The target is a (2Fe-2S) ferredoxin from Pseudomonadota, a small protein of a family known for carrying electrons.

Target sequence: MVVETTINPDGTDTMPHITFIDFEGTQRTVDANVGDTLMEAATSNDIPGIDADCGGACACATCHVYIDSNWQDEVGAAEDLETEMLEVAEEVKSNSRLSCQVVVTDSMDGLVVTTPESQY

The binder is a nanobody, starting from: QVQLQESGGGLVQAGGSLRLSCAASGSSFRILAMGWYRQAPGKEREFVAGIFYYGGTVYADSVKGRFTISRDNDTVYLQMNSLKPEDTAVYYCAALAVDYSDSNTPRNYWGQGTQVTVSS

Here is the predicted structure of the unmutated complex.
């Protein structure tokens, strides 16, 4: 039996609102589905600078985001395998994540991320 | 609980080839990335290769051109060609995955390791 339940405990539909800020400061807020990756949320809403269609490779530098400082504790930092795979990205910082490796949760309503200039 | 099982290790002469496999299993999970690390006696564990869910790959400099990582569903492979005695190590499978029976947060999972020995 496949159990694919992400049950909202209070019974309401929850679509976290996630804001993507580009390198020029333009903010774009999207409604994300819990269980999708940040990359999936971004590409479904045509966010520039994040592109799942880089031949299927997140490592083409279009997957890299910076997590806003207010969200670091909630989202966490890259660890282990993700850290190694971030080496293909440019301008990696302590708040860098690969958007294809961050899964949207209920607690991420209001999440803010920035896309690096190098992905444009 | 996501579990990783490596296979394909063994003894091979320098210049030879081996293919490692690692299968992920569990009741309900999603793989975001998979990869290989290795640890030789007296040395720190080091990254070998990784593959994103979408197909992008990353290689350590020491194996570029000789090793190829690939994936078929929840199984990752490492084709190791032109093996050198320096490649002798225990090879560990790693995965960045979400285990829905546990939480919606991605975690790193590790296999038990498979020995590769390259004789001169």
């Amino acid at each position: 039996m496949v159990v694919e339940t992400t049950i909202n405990p209070d019974g309401t539909d929850t679509m976290p609102h996630i804001t993507f800020i580009d390198f020029e400061g333009t903010q774009r807020t999207v409604d994300a589905n819990v269980g999708d990756t940040l990359m999936e949320a971004a590409t479904s809403n045509d966010i520039p600078g994040i592109d799942a269609d880089c031949g299927g490779a997140c490592a083409c530098a279009t997957c890299h985001v910076y997590i806003d400082s207010n969200w670091q504790d909630e989202v966490g930092a890259a660890e282990d395998l993700e850290t190694e795979m971030l080496e293909v990205a440019e301008e990696v910082k302590s708040n860098s994540r690969l958007s294809c490796q961050v899964v949207v949760t209920d607690s991420m309503d209001g999440l803010v991320v920035t896309t690096p200039e190098s992905q444009y | 609980q996501v579990q990783l099982q490596e296979s394909g290790g063994g003894l091979v002469q320098a210049g030879g080839s081996l293919r490692l496999s690692c299968a992920a299993s569990g009741s309900s999970f999603r793989i975001l990335a998979m990869g290989w690390y290795r640890q030789a006696p007296g040395k720190e564990r080091e990254f070998v290769a990784g593959i994103f869910y979408y197909g992008g790959t990353v290689y350590a400099d020491s194996v570029k051109g000789r090793f190829t990582i690939s994936r078929d569903n929840d199984t990752v492979y490492l084709q190791m060609n032109s093996l050198k005695p320096e490649d002798t190590a225990v090879y560990y499978c790693a995965a960045l995955a979400v285990d829905y029976s546990d939480s919606n947060t991605p975690r790193n999972y590790w296999g038990q390791g498979t020995q590769v020995t390259v004789s001169s």

Numbering runs sequentially along each chain, not by an antibody scheme. All structures and binding effects here are model predictions, and none is an experimental finding.

The target's site combines hydrophobic residues (Met39, Leu81, Met85, Val88, Leu98, Val103) with polar Gln101 and acidic Glu40, Glu79, Asp80 and Glu84. At the start, the binder's CDR1 reaches target Glu40 and Gln101, CDR2 lies against the methionines, and CDR3 touches Asp80, Gln101 and Val103. Framework aromatics cover target Asp80, Leu81 and Glu84.

Each variant is built on the running best and compared with it. All changes are in the binder, and residues are the binder's unless marked as the target's.

How would you describe the impact of Ser28Thr with Asn104His on binding?

Prediction: Negligible, most likely, and neither change is kept. Position 28 in CDR1 has no stable contact with either side chain. In CDR3, Asn104 only grazes target Val103 and Thr105, whereas histidine rests on target Val34. Val98 gains contact with target Val103 while Tyr37 loses target Glu84, so small gains and losses may cancel.

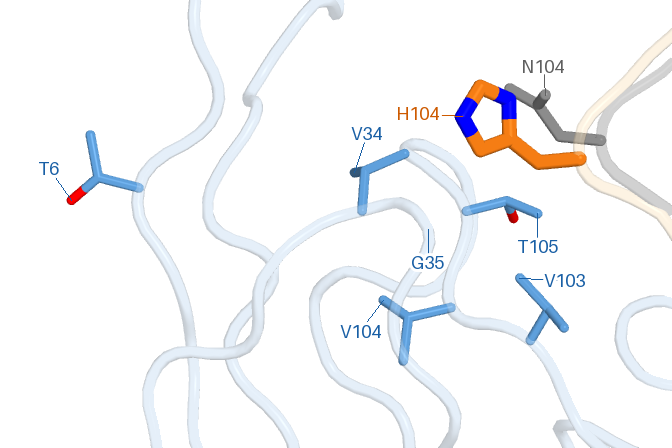
Asn104His near target Val34, Val103 and Thr105, with the old side chain gray, the new one orange and target residues blue. In every panel, a dashed line is a polar contact in that particular model; some don't hold up in repeat predictions, and the text doesn't count them.

Do Gly35Ser and Val98Asp bring about stronger binding than that of the running best?

Prediction: No, binding weakens sharply, and the pair is dropped. Gly35 in CDR1 sits just beside target Leu81, and Val98 in CDR3 brushes target Val103. The variant has no reliable bound arrangement, so its contacts cannot be read. Serine may crowd the leucine, or aspartate may be unwelcome on an acidic target.

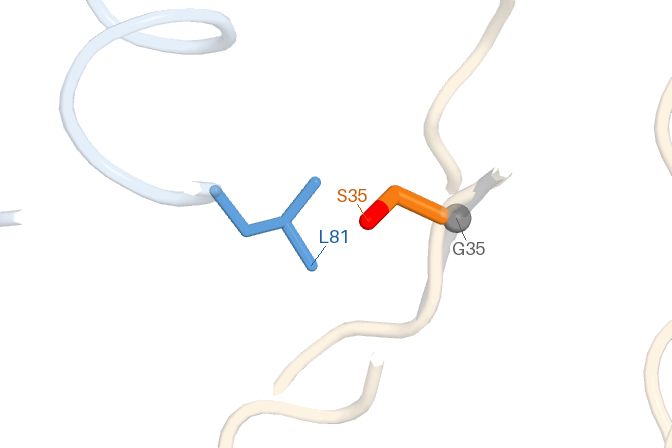
Gly35Ser beside target Leu81, with the variant laid onto the earlier design's pose.

How does Arg30Asn with Leu32Ile look for binding?

Prediction: Very poor; binding deteriorates greatly, and both changes are discarded. In CDR1, Arg30 forms a salt bridge with target Glu40 and a hydrogen bond to the backbone of target Gly35. Leu32 lies against target Gln101 and Val103, its backbone hydrogen-bonded to that glutamine. No dependable complex emerges for the variant. Asparagine lacks arginine's charge and reach, and isoleucine branches closer to the backbone, so either could unseat the loop.

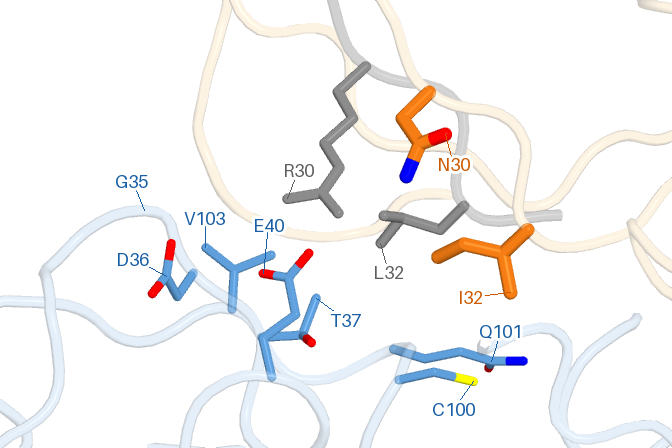
Arg30Asn and Leu32Ile near target Glu40, Gln101 and Val103.

If Ser28Ala were the only difference from the running best, would binding remain the same?

Prediction: Yes, about the same, so serine stays. Alanine, like serine and threonine, makes no lasting contact here, which suggests that the hydroxyl contributes little.

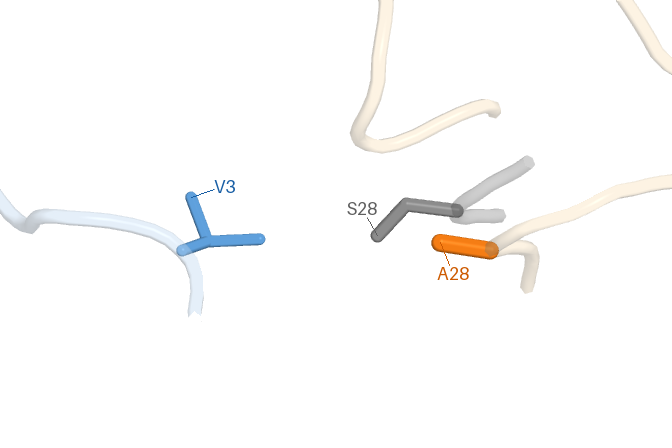
Ser28Ala with target Val3.

In which direction do Tyr54Phe and Asn104Leu shift affinity for the target?

Prediction: Upward; affinity likely rises, and this becomes the running best. Tyr54 in CDR2 contacts target Met39, Gly56 and Cys100 and hydrogen-bonds to target Glu40. Phenylalanine gives up that bond and keeps the Met39 contact. Leu104 settles against target Thr105, which asparagine only skimmed. Less polar side chains may be easier to bury here, though the credit cannot be divided between them.

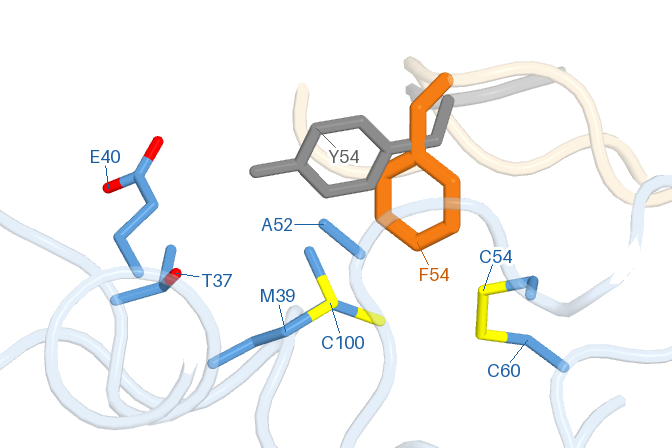
Tyr54Phe near target Met39, Glu40 and Cys100.

Should the Pro106Ser and Asn108Asp variant be considered a downgrade from the running best?

Prediction: Yes, a downgrade, and it is set aside. In CDR3, Ser106 trades proline's contact with target Val103 for a hydrogen bond to the backbone of target Gln101. Asp108 still touches target Asp80, but now holds a negative charge near both it and target Glu79. Tyr37 also loses its bond to the backbone of target Asp80. Repulsion is a plausible cause, as is losing proline's rigidity.

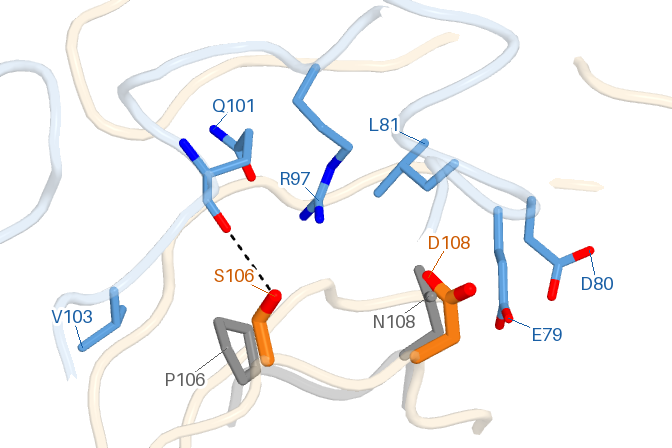
Pro106Ser and Asn108Asp near target Glu79, Asp80, Gln101 and Val103.

What impact does Phe52Tyr with Leu104Val have on binding?

Prediction: Negative, most likely, so neither is kept. Phe52 in CDR2 nestles against target Met85, Leu98 and Cys100. Tyrosine retains these contacts and adds a hydrogen bond to the backbone of target Cys60, while Val104 still touches target Thr105. The contacts alone do not explain the decline. Burying a hydroxyl may cost more than its bond returns, or the shorter valine may fit less well.

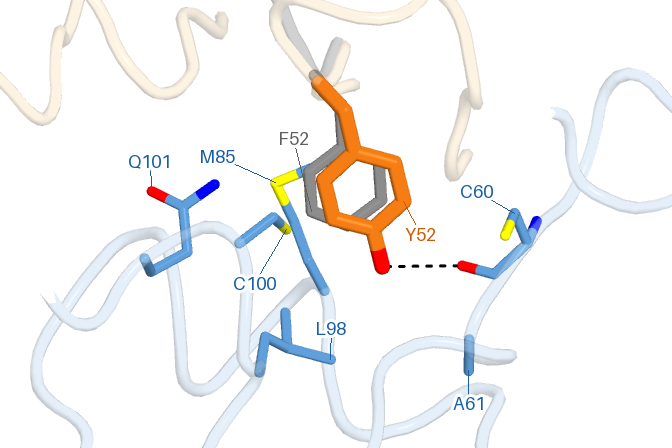
Phe52Tyr among target Cys60, Met85, Leu98 and Cys100.

Do Ala33Ile and Val58Met give stronger binding than the running best?

Prediction: No, binding weakens, and the pair is dropped. Ala33 in CDR1 lightly touches target Leu81, Met85 and Gln101, whereas isoleucine presses on these and on target Glu82. In CDR2, Met58 adds target Glu84 to valine's contacts with target Met85 and Val88. However, Leu32 loses its backbone bond to target Gln101, suggesting that the added bulk displaces CDR1.

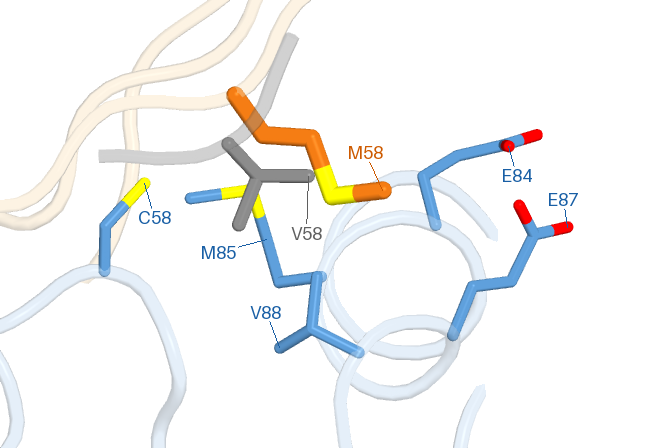
Val58Met near target Glu84, Met85 and Val88.

How does Tyr53Trp with Ser103Gly look for binding?

Prediction: Promising; binding improves, and this becomes the running best. Neither position 53 in CDR2 nor position 103 in CDR3 holds a steady contact before or after, although Phe54 gains one with target Ala52. The effect may be indirect, through loop shape, and cannot be assigned to either change.

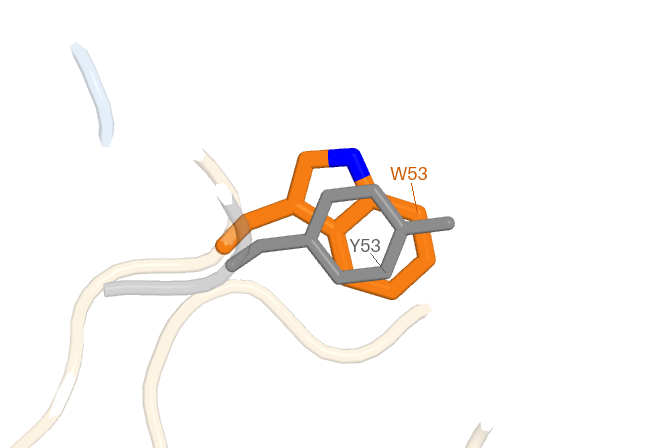
Tyr53Trp, with no target residue close enough to be drawn.

If Leu96Ser were the only difference from the running best, would binding remain the same?

Prediction: No, it would increase, making this the running best. Leu96 in CDR3 merely leans on target Gln101, whereas serine forms a hydrogen bond with it. This change stands alone, so the gain belongs to it, probably because a small polar group suits the glutamine better than a hydrocarbon does.

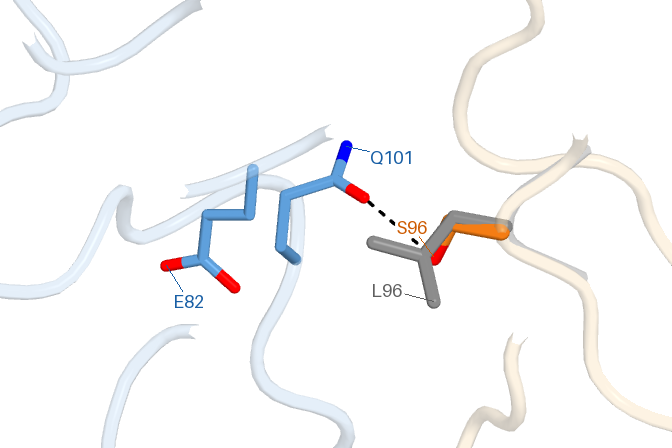
Leu96Ser near target Glu82 and Gln101.

Which way do Gly56Ala and Ser96Asn shift affinity?

Prediction: Neither way; affinity is likely about unchanged, and the running best stands. Gly56 in CDR2 grazes target Met85, while alanine touches target Cys54. Asn96 preserves the hydrogen bond to target Gln101, consistent with that bond mattering more than which small polar residue supplies it.

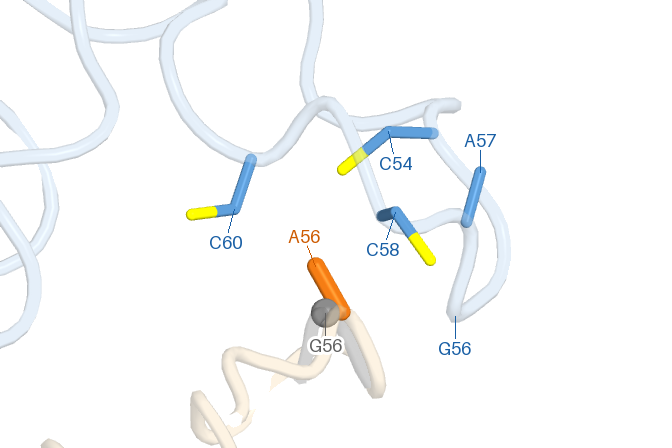
Gly56Ala near target Cys54, Cys58 and Cys60.

Is the Arg30Ile and Leu32Val variant a downgrade from the running best?

Prediction: Yes, a severe one, and it is discarded. Isoleucine cannot reproduce the salt bridge from Arg30 to target Glu40, and valine is shorter than the leucine lying against target Gln101. The variant finds no convincing placement on the target, and either change could be responsible.

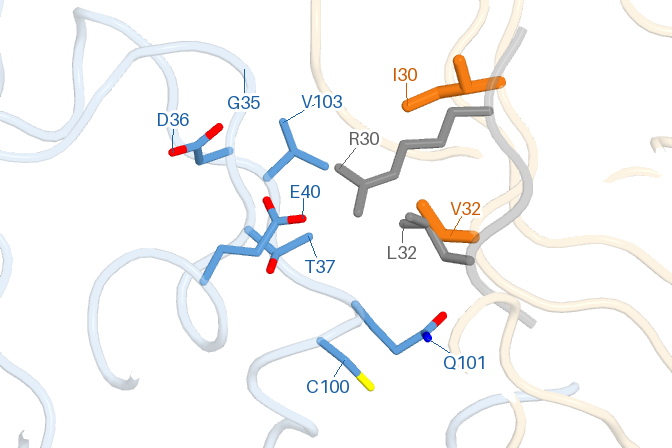
Arg30Ile and Leu32Val near target Glu40, Gln101 and Val103.

How would you describe the impact of Leu32Arg on binding?

Prediction: Strongly negative, most likely, so leucine stays. The backbone bond to target Gln101 survives, but the side chain leaves that glutamine for target Thr37. With Arg30 untouched, this shows that position 32 matters in its own right. Leucine's shape seems important, and a positive charge does not automatically help on an acidic target.

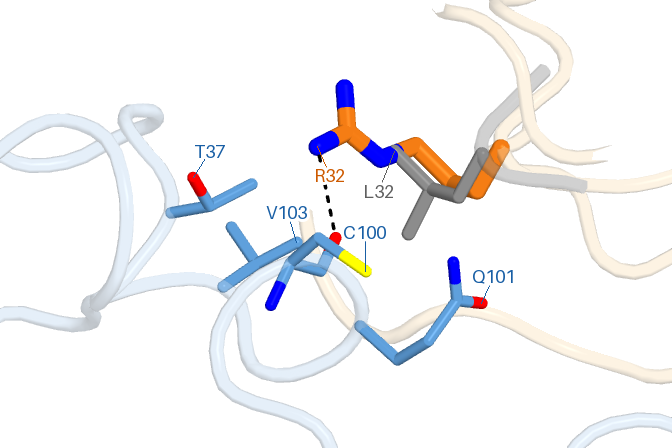
Leu32Arg near target Thr37, Gln101 and Val103.

Does Gly35Val bring about stronger binding than that of the running best?

Prediction: No, binding weakens, and glycine stays. Valine fills the space against target Leu81 and Met85, and other contacts appear. Yet Tyr37 loses its bond to the backbone of target Leu81, Phe47 loses contact with that leucine, and Asn108 loses its hydrogen bond to target Asp80. Glycine probably leaves room for Leu81 to seat against the framework, a reading that also fits the Gly35Ser variant.

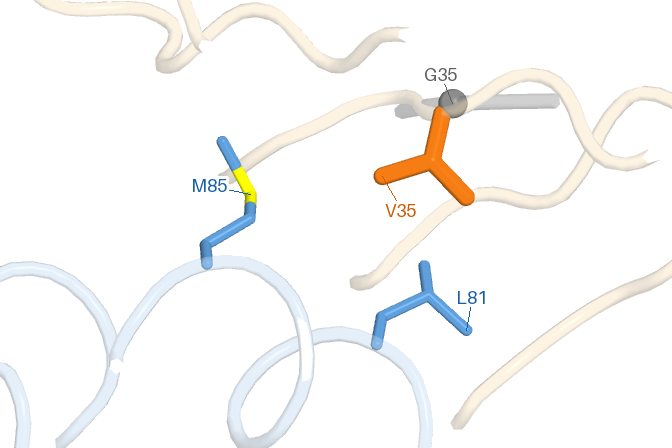
Gly35Val against target Leu81 and Met85.

How does Leu32His with Phe54Val look for binding?

Prediction: Very poor; binding deteriorates markedly, and both are dropped. His32 keeps the backbone bond to target Gln101, but its side chain rests on target Val103 instead. Phe54 by now spans target Met39, Ala52 and Cys100, whereas valine reaches only Met39. Both losses of packing could contribute.

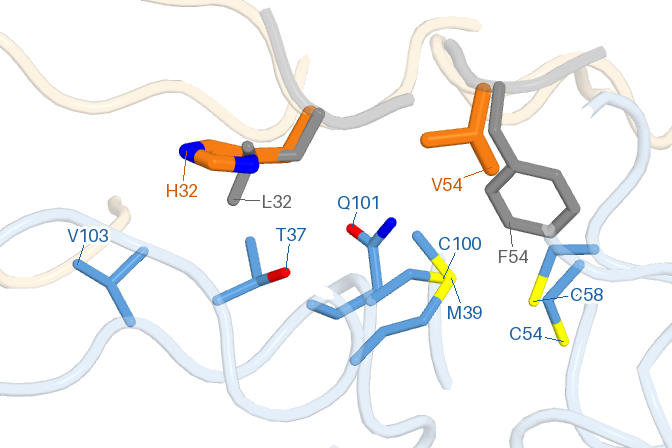
Leu32His and Phe54Val near target Met39, Cys100, Gln101 and Val103.

If Ala33Asp and Gly56Asn were the only differences from the running best, would binding remain the same?

Prediction: No, it would decrease, so neither is kept. Asp33 lies against target Met85 and Gln101 and hydrogen-bonds to the latter. Asn56 touches target Cys54, and Trp53 gains target Met39 and Cys100. But Leu32 loses its backbone bond to target Gln101, as in the Ala33Ile variant, suggesting that a larger residue at 33 disturbs its neighbor.

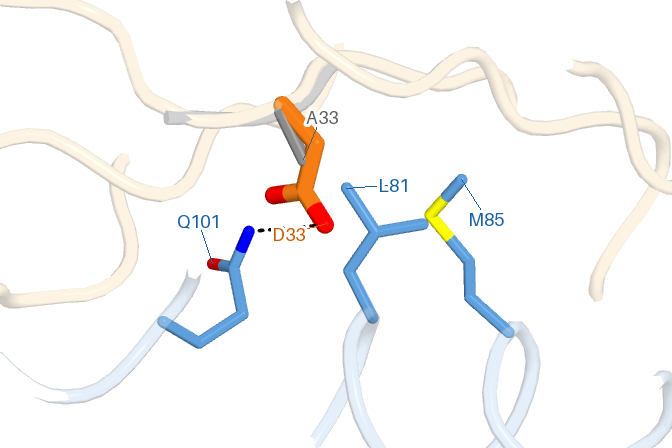
Ala33Asp near target Leu81, Met85 and Gln101.

The best design overall carries Tyr53Trp, Tyr54Phe, Leu96Ser, Ser103Gly and Asn104Leu. It is predicted to bind far better than the start, with a confidently modelled interface.

Final sequence: QVQLQESGGGLVQAGGSLRLSCAASGSSFRILAMGWYRQAPGKEREFVAGIFWFGGTVYADSVKGRFTISRDNDTVYLQMNSLKPEDTAVYYCAASAVDYSDGLTPRNYWGQGTQVTVSS

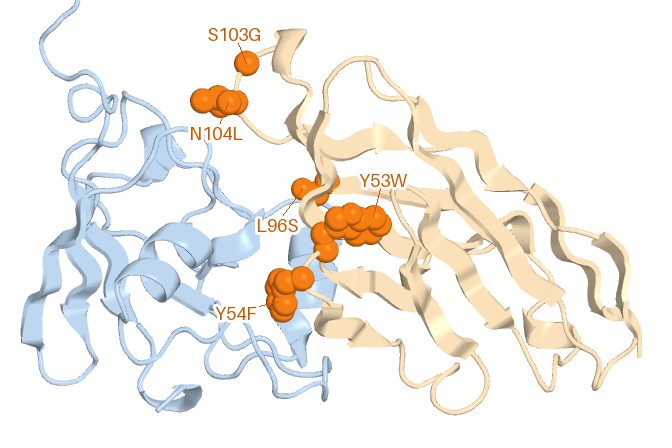
The final complex, with the target pale blue, the binder pale orange and side chains that differ from the start as orange spheres.

For this target, the predictions favor meeting its Gln101 with both leucine at 32 and a small hydrogen-bonding side chain at 96. Arg30 supplies a salt bridge to target Glu40, though it is never changed alone. The favored hydrophobic cover comes from Phe52 on target Met85 and Leu98, Phe54 on target Met39, Val58 on target Met85 and Val88, Leu104 on target Thr105, and Pro106 on target Val103. Tyr37, Phe47 and Trp110, all left unchanged, join neutral Asn108 to hold the target's Asp80, Leu81 and Glu84.

The predictions weigh against replacing Leu32 or enlarging Gly35. Less certainly, because these changes come in pairs, they disfavor enlarging Ala33, adding a hydroxyl at 52, shrinking Phe54 or placing an acid near target Glu79 and Asp80. Extra contacts are a poor trade when they cost the hydrogen bonds around target Leu81 and Gln101.